Designing a minibinder against a Calditrichota response regulator

The target is a response regulator from Calditrichota, and the sequence used here may be a single domain of it.

Target sequence: MSKVNMAKILIIDDVEVARNTMKRMLERKGHTILEAENGKKGIKIVEQEDLNLVITDIIMPDMEGIETIRKLVKMKPGLPIIAVTASTDSPYLQMALKFGAVCGLFKPFKQAELLNVVEKALNHK

The binder is a 65-residue minibinder with two helices. Starting sequence: MDYEKLQQKEIAKIVIPHVEAEIAMLKILVKATEKSKGEAYKAFKKRLKDVQHLLKTTKRILKEL

Co-folded model of the target and the binder:
């Protein structure tokens, strides 16, 4: 029952199974989860909701994660963003970090890894 | 000097050849699996489309910087 148990988190990922897996892991720890299947829908939610954190996949169709990160940083300076990639290729993650993500996470990951990165991002200041 | 823009330009230049190499490999994998039309083929096609979009976006961003 720590002070960050009630964070509102947006997950942006076009793969439903991946979104649901992360949602279940985070809800068990008391977080409220919003979902978007692409960057455009994610941006709309950020415009409409007060969020504590965004988790976005990097490789997505249409508005991929790098473009999403750039827009989010402009819209909501200080909103932490975690970048997730299904690839072990660090250049894609390195690019996301240079464009404003605060942390990265490689797929596949265990629950402990996700929770650790989320805690780190929520306490980023 | 805009150090943040310099770093973004540098990482974009590094990423482009990595994405191009992955696209080349994915085209081979799509062709190798197209006869079966199975789950591997579908996954390679999706990844190919997605990384082709990443390449387009990264090149556009590099021109903007």
């Amino acid at each position: 029952m720590s002070k960050v148990n009630m964070a509102k988190i947006l997950i942006i990922d076009d793969v439903e199974v991946a979104r649901n897996t992360m949602k279940r892991m985070l809800e068990r720890k008391g977080h409220t989860i919003l979902e978007a299947e692409n960057g455009k829908k994610g941006i709309k939610i950020v415009e409409q909701e007060d969020l504590n954190l965004v988790i976005t996949d990097i490789i997505m169709p249409d508005m991929e994660g790098i473009e999403t990160i750039r827009k989010l940083v402009k819209m909501k300076p200080g909103l932490p963003i975690i970048a997730v990639t299904a690839s072990t290729d660090s250049p894609y993650l390195q690019m996301a970090l240079k464009f404003g993500a605060v942390c990265g996470l490689f797929k596949p990951f265990k629950q402990a890894e996700l929770l650790n990165v989320v805690e780190k991002a929520l306490n980023h200041k | 000097m805009d150090y943040e823009k310099l770093q973004q330009k540098e990482i974009a230049k590094i990423v482009i050849p990595h994405v191009e190499a992955e696209i080349a490999m994915l085209k081979i994998l799509v062709k190798a699996t197209e006869k079966s039309k199975g789950e591997a083929y579908k996954a390679f096609k999706k990844r190919l489309k997605d990384v082709q979009h990443l390449l387009k976006t990264t090149k556009r961003i590099l021109k903007e910087l």

The site combines helical target residues (I66, E67, R70, P91, Y92, Q94, M95, K98 and F99) with loop residues (D14, V15, I59, M60, P61, D62, E64, T88 and D89), so it offers both hydrophobic surface and many acidic groups. All structures and binding outcomes here come from prediction, and none has been measured.

In the starting design, the binder's first helix lays Q8, I11, V15, H18, V19 and E22 along the target stretch from P91 to F99. Its second helix runs from target D14, across the loop holding I59 and P61, to R70. Each round edits the working design, meaning the best binder so far, and edits always refer to binder positions. Both chains have an E64.

Round 1 tries D50->L/T58->F. With the working design as the baseline, the pair sharply lowers predicted affinity. L50 keeps the aspartate's contacts with target I59 and P61 but not M60, while F58 reaches beyond target M95 to I66 and Y92. The salt bridge from binder K46 to target D14 is lost, as is the packing of binder H53 against target D62. The added bulk may shift the second helix, though neither edit can be singled out.

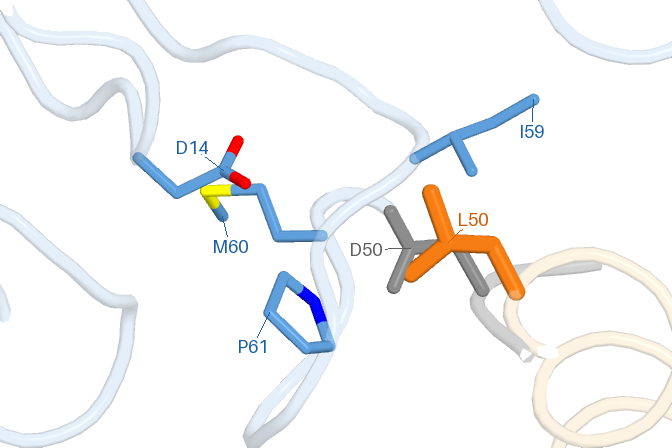
D50->L beside target D14, I59, M60 and P61, with the old side chain in gray, the new one in orange and target residues in blue. Here and below, any dashes link polar atoms that lie close in one sampled model; a bond that most other predictions lack is treated as absent in the text.

Round 2 makes Q8->P/H18->R. In this variant, predicted recognition of the target is far poorer than in the working design. Q8 had hydrogen-bonded to the backbone of target K98 and rested against K98 and F99, and H18 had met target P91. The variant cannot be placed reliably. Proline removes the side-chain hydrogen bond and tends to disrupt helices, making it a plausible cause.

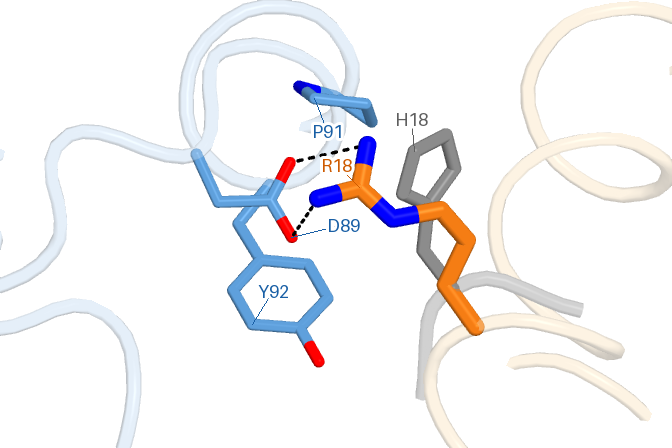
H18->R near target D89, P91 and Y92.

Round 3 combines Q8->V/D50->L. The computed effect on binding is a large reduction, and no dependable complex emerges. Valine cannot make glutamine's hydrogen bond to target K98, and leucine puts a larger side chain against the target loop from I59 to P61. Either could contribute.

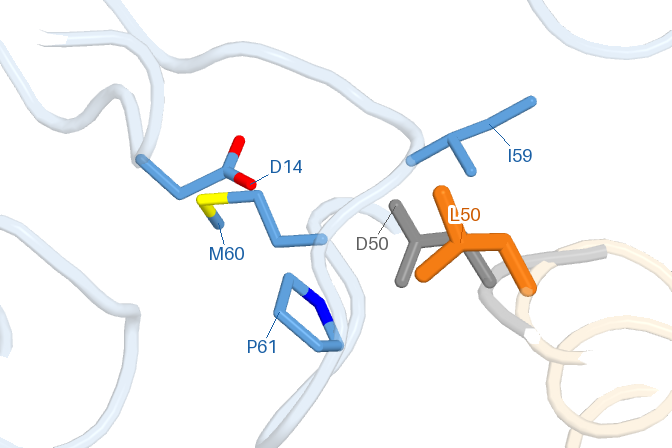
D50->L with target D14, I59, M60 and P61.

In round 4, Q7->P/H18->I lowers expected affinity relative to the working design. I18 sits against target P91 as the histidine did. Position 7 gives up a glancing contact with target K98, and binder I11 loses target Q94, which suggests that proline disturbs this end of the helix.

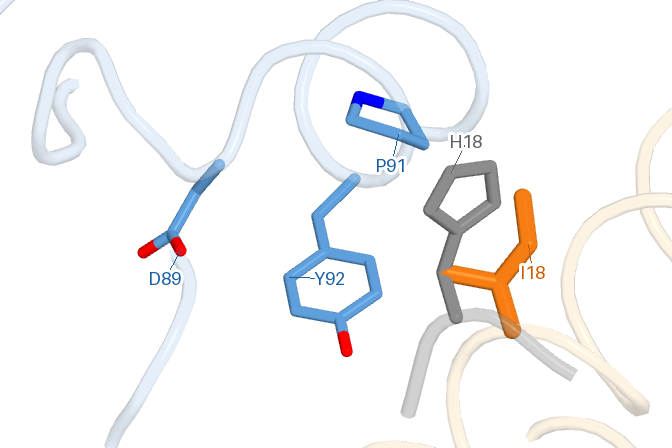
H18->I beside target D89, P91 and Y92.

Round 5 introduces R47->Y/L54->Y/T57->Y/E64->Y. Modelled recognition is much poorer than in the working design. The original residues supplied, in order, packing against target I59, packing against Y92, a hydrogen bond to target E64 and a salt bridge to R70. With four tyrosines the binder has no well-defined placement, perhaps because large rings cannot serve such different roles.

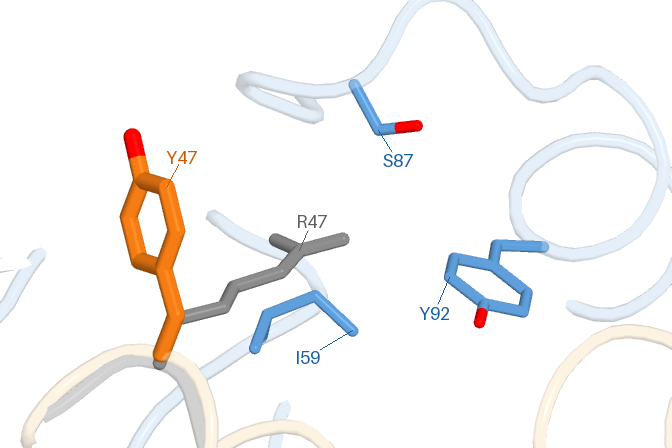
R47->Y with target I59, S87 and Y92, the variant overlaid on the earlier design's pose.

Round 6 tests I11->L/H18->Y. Judged against the working design, the predicted effect is a large loss of binding. I11 had nestled among target Q94, M95 and K98, with H18 on target P91. The variant's position is too uncertain to show whether the different branching of leucine or the larger ring is responsible.

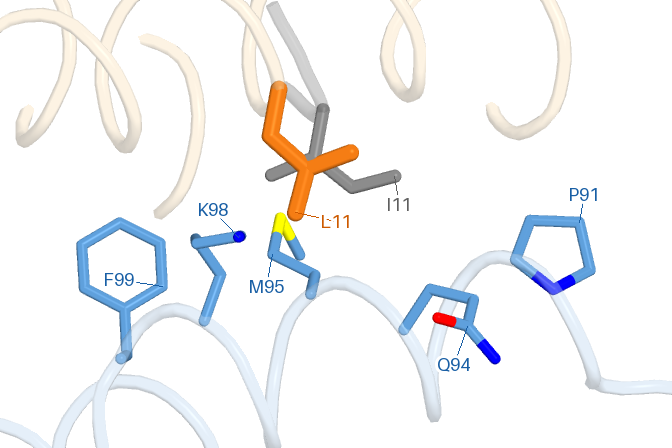
I11->L among target P91, Q94, M95, K98 and F99.

In round 7, V51->F lowers predicted affinity. Valine only grazed target I59, whereas phenylalanine lies against both I59 and Y92. However, binder E22 loses its hydrogen bond to Y92, and binder H53 and T58 lose their packing against target D62 and M95, respectively. The ring seems to gain its contacts at the expense of more useful ones.

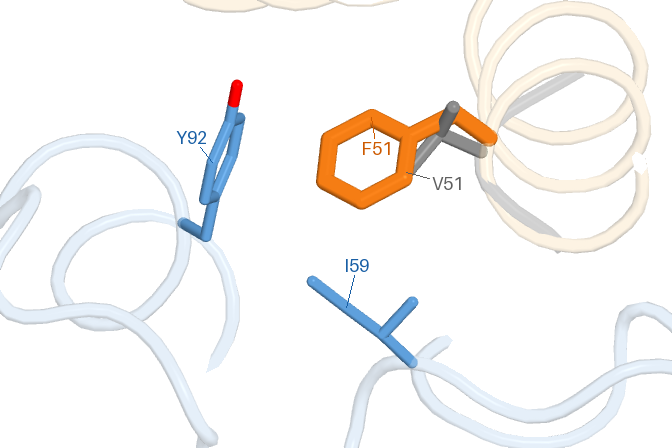
V51->F next to target I59 and Y92.

Round 8 tries D50->I. Computed recognition is about equal to that of the working design, and the edit is not kept. Isoleucine preserves the packing against target I59, M60 and P61 and removes a negative charge near target D14. Binder K46 gains contact with P61, but binder H53 loses its hydrogen bond and packing with target D62. Relieving the repulsion is apparently not enough, or is offset by these losses.

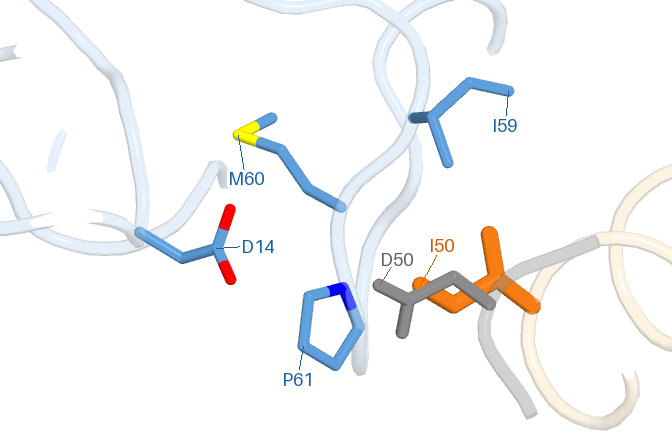
D50->I near target D14, I59, M60 and P61.

Round 9 tries D50->G. The predicted effect on binding is an improvement, and this becomes the working design. Glycine also removes the charge near target D14, but only skims the neighbouring loop. Around it, binder K49 now meets target P61, binder V51 meets target I59, and binder H53 hydrogen-bonds to the backbone of P61. Since isoleucine made little difference, the likely benefit is room for the helix to settle against the loop.

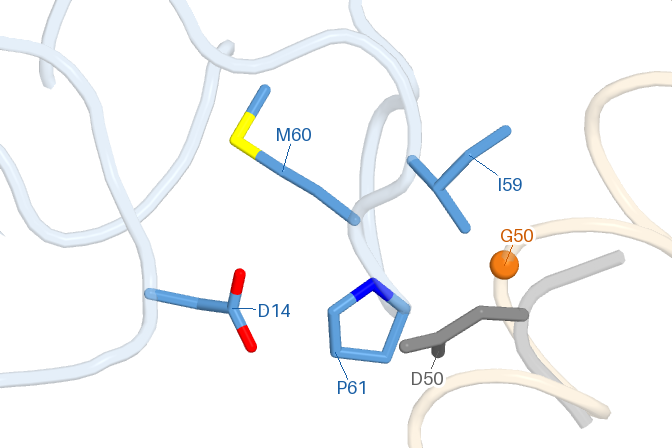
D50->G near target D14, I59, M60 and P61.

In round 10, E22->V takes modelled affinity far below the new baseline. The glutamate sits near the like charge of target D89, but it also hydrogen-bonds to target Y92. Valine makes only faint contact with that tyrosine, so the hydrogen bond appears to be worth more than the repulsion costs.

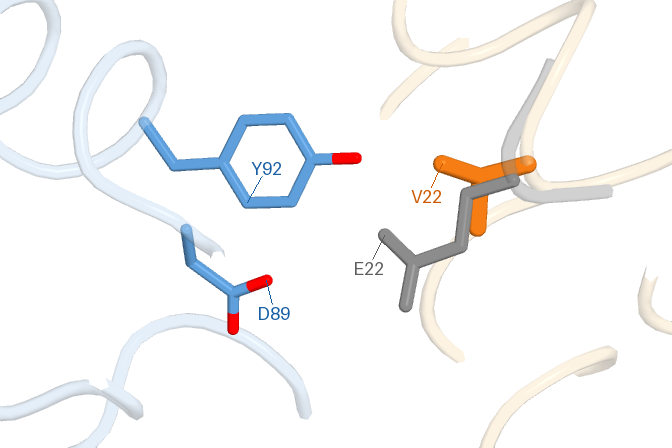
E22->V with target D89 and Y92.

Round 11 makes H18->R/H53->S. Predicted recognition improves over the working design, and both edits are carried forward. R18 keeps the histidine's contact with target P91 but not Y92. H53 had spread over target P61, D62 and E64. The smaller serine packs only against target E64, and its hydrogen bond goes to the backbone of D62 instead of P61. A compact polar residue may suit this loop, but the two edits are not tested separately.

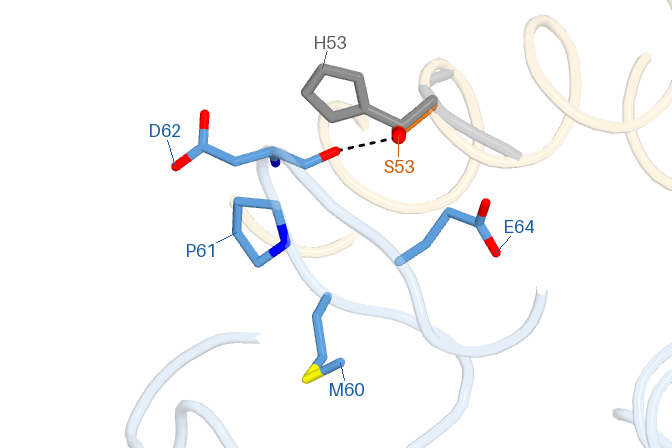
H53->S beside target M60, P61, D62 and E64.

Round 12 introduces Q8->H/L54->A/R60->K/E64->R. The expected effect is a steep reduction in binding, with no trustworthy arrangement of the complex. Alanine removes most of a side chain that lay against target E64, I66 and Y92, and arginine at binder position 64 turns a partner for target R70 into a like charge. Both are plausible causes, although the other edits also alter residues that bonded to target K98 and E67.

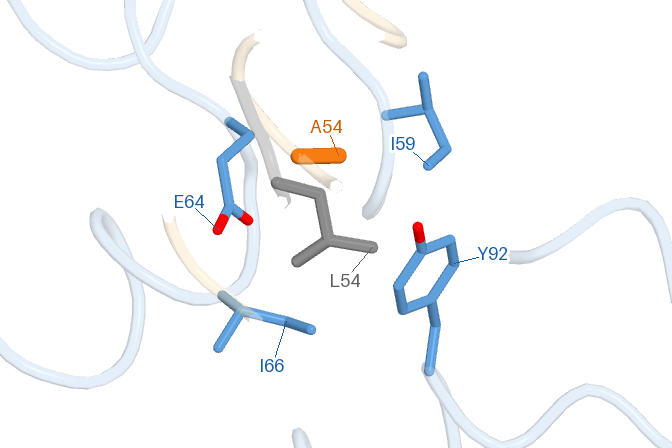
L54->A among target I59, E64, I66 and Y92.

In round 13, K35->G/E39->A keeps predicted affinity near baseline. Neither position makes lasting contact with the target before or after, which fits the lack of effect. The working design stays as it is.

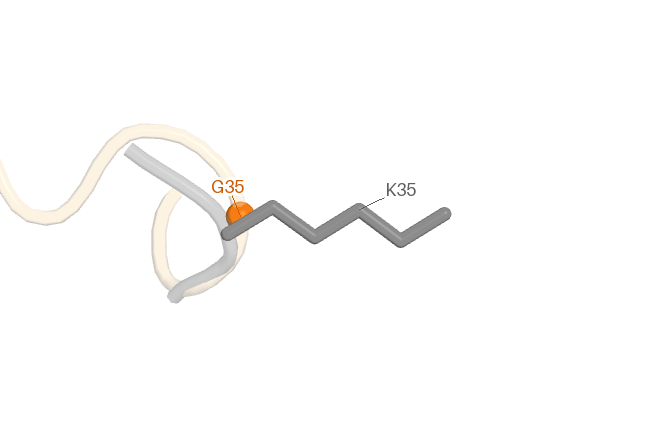
K35->G, with no target residue near enough to be drawn.

Round 14 tests Q8->E/V51->L/L54->F/T58->I. Computed recognition is far poorer than in the working design. L51 adds contact with target Y92, F54 adds target I58 and I59, and the binder's new I58 stays on target M95. Meanwhile E8 loses the hydrogen bond to the backbone of target K98, and binder R47 leaves target I59. Glutamate cannot donate a hydrogen bond as glutamine can, and the larger central residues may crowd the interface.

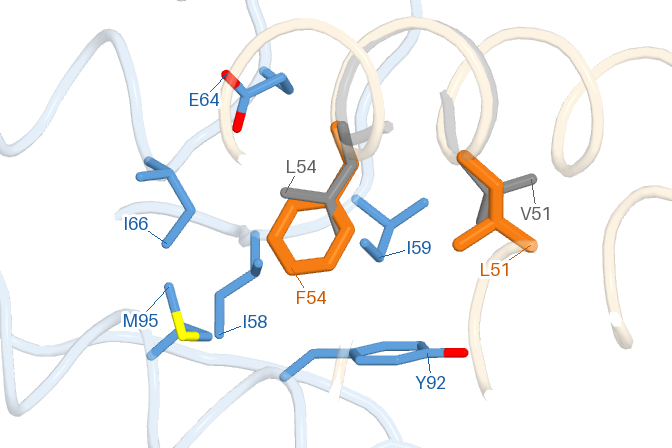
L54->F and V51->L with target I58, I59, E64, I66, Y92 and M95.

Round 15 combines V19->A/G38->S/G50->D/S53->F. The modelled effect on binding is a large reduction. F53 covers target P61 through E64 but lacks serine's hydrogen bond, and D50 rests on target I59. Binder K46, R47 and V51 all lose their packing against this loop, as though the bulkier residues hold the helix away. Elsewhere, A19 retains little of valine's contact with target Y92, and position 38 stays off the interface.

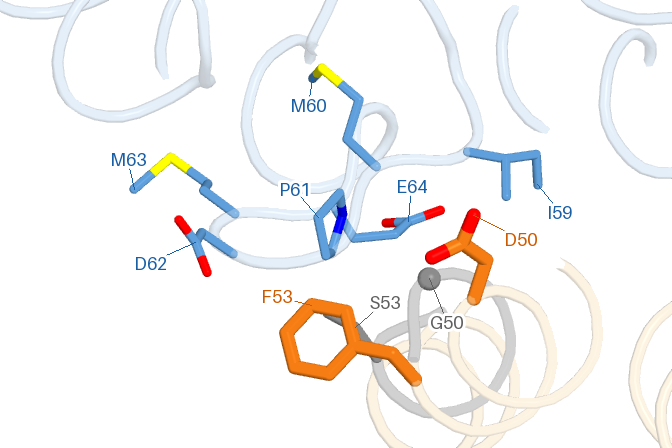
S53->F and G50->D along the target loop from I59 to E64.

In round 16, V51->I/L54->M/R60->W/I61->V greatly lowers predicted affinity. I51 adds target Y92, and M54 trades target I66 for I59. W60 lies against target R70 but gives up the salt bridge to E67, while V61 keeps target F99 and loses R70. The salt bridge from binder E64 to R70 also goes, as does the packing of binder Q7 and T57. Losing both salt bridges at this end probably contributes.

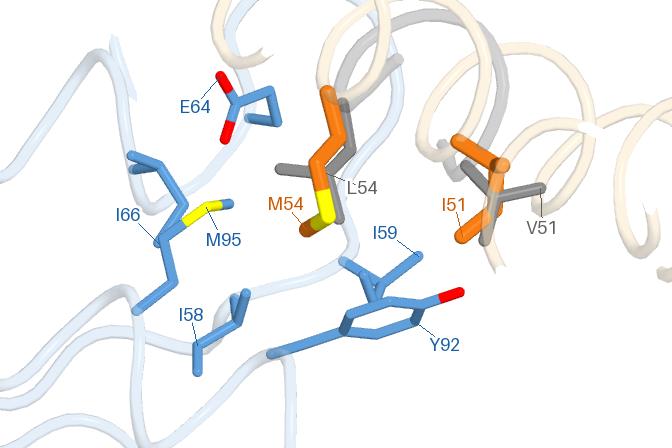
L54->M and V51->I with target I58, I59, E64, I66, Y92 and M95.

Round 17 makes E4->K/P17->V/V19->A/F44->Y. Expected recognition improves over the working design, and all four edits are kept. K4 just reaches target K98, A19 largely withdraws from target Y92, and positions 17 and 44 remain off the interface. The main change is at binder R18, which now hydrogen-bonds to the backbone of target T88, forms a salt bridge with D89 and lies against Y92. Binder Q8 loses its packing against K98 but keeps the hydrogen bond. Removing a helical proline and shrinking a neighbour may let the arginine reposition, although no single edit can be credited.

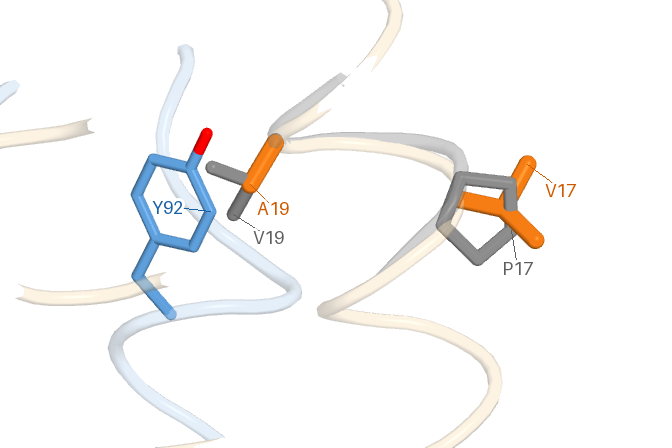
V19->A and P17->V, shown with target Y92.

Round 18 tries E22->M/V51->T/S53->Q/R60->A. Judged against the working design, the predicted effect is a reduction in binding. Q53 preserves serine's contacts, but M22 drops the hydrogen bond to target Y92, T51 only brushes target I59, and A60 loses the salt bridge to target E67. Binder R18 loses its salt bridge too, and binder K46 and R47 lose packing. New contacts from binder I14 to target P91 and from binder L54 to I59 apparently do not compensate.

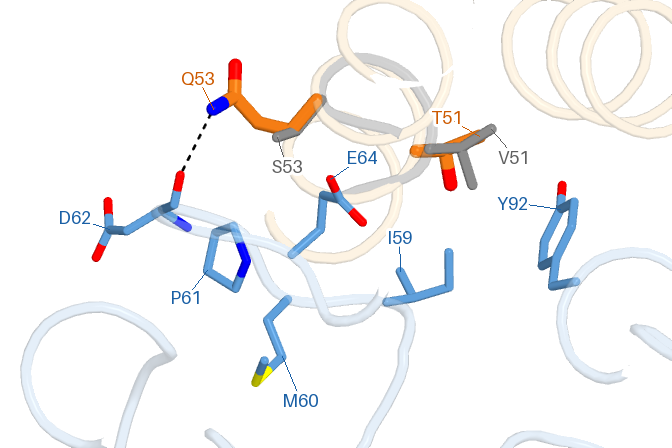
S53->Q and V51->T near target I59, M60, P61, D62, E64 and Y92.

In round 19, Q8->R leaves computed affinity at about baseline and is not adopted. Like glutamine, arginine hydrogen-bonds to the backbone of target K98 and rests against F99, so the two seem to do the same job.

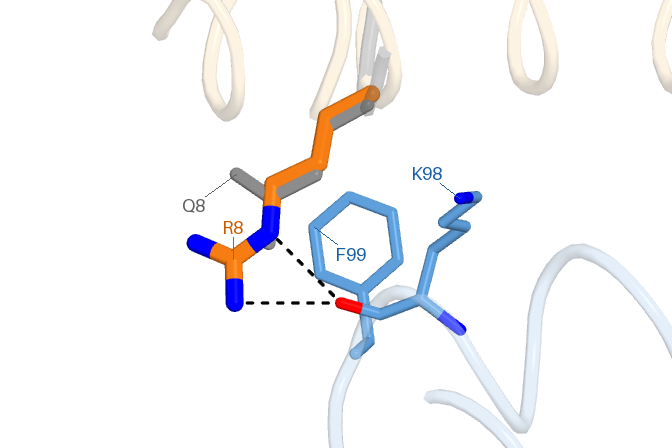
Q8->R beside target K98 and F99.

The best design overall is the one from round 17, which is predicted to bind far better than the start. It carries E4->K/P17->V/H18->R/V19->A/F44->Y/D50->G/H53->S.

Final sequence: MDYKKLQQKEIAKIVIVRAEAEIAMLKILVKATEKSKGEAYKAYKKRLKGVQSLLKTTKRILKEL

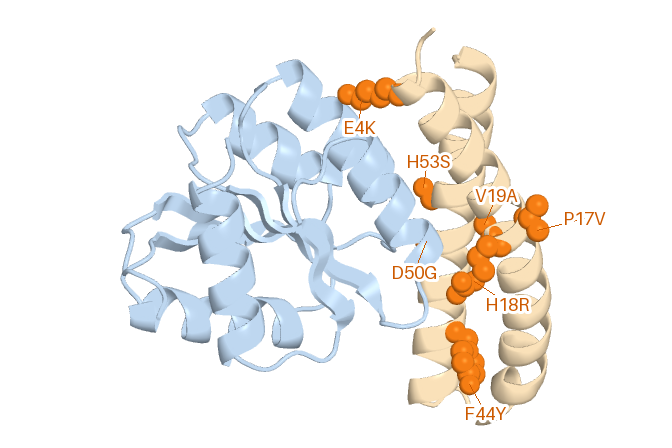
The whole final complex, with the target in pale blue, the binder in pale orange and side chains that differ from the start as orange spheres.

For this target, the predictions favor a hydrophobic centre built from moderately sized side chains. Binder I11 and V15 cover the target helix around M95, while binder V51, L54, T58 and I61 meet target I59, I66, Y92, M95 and F99. Facing the target loop around P61, they favor glycine at binder position 50 and a hydrogen-bonding residue such as serine at 53. They also favor arginine at 18, reaching target T88 and D89 with binder V17 and A19 beside it, although these choices and the serine arrived in combinations.

Around that centre, the favored designs keep specific polar partners: a hydrogen-bond donor such as glutamine or arginine at binder position 8 for the backbone of target K98, glutamate at 22 for target Y92, and threonine at 57 for target E64. Binder K46, R47, R60 and E64 form salt bridges with target D14, D89, E67 and R70, respectively. The predictions argue against prolines in the first helix, aromatic bulk in the middle of the second, and giving up these polar contacts for extra hydrophobic packing.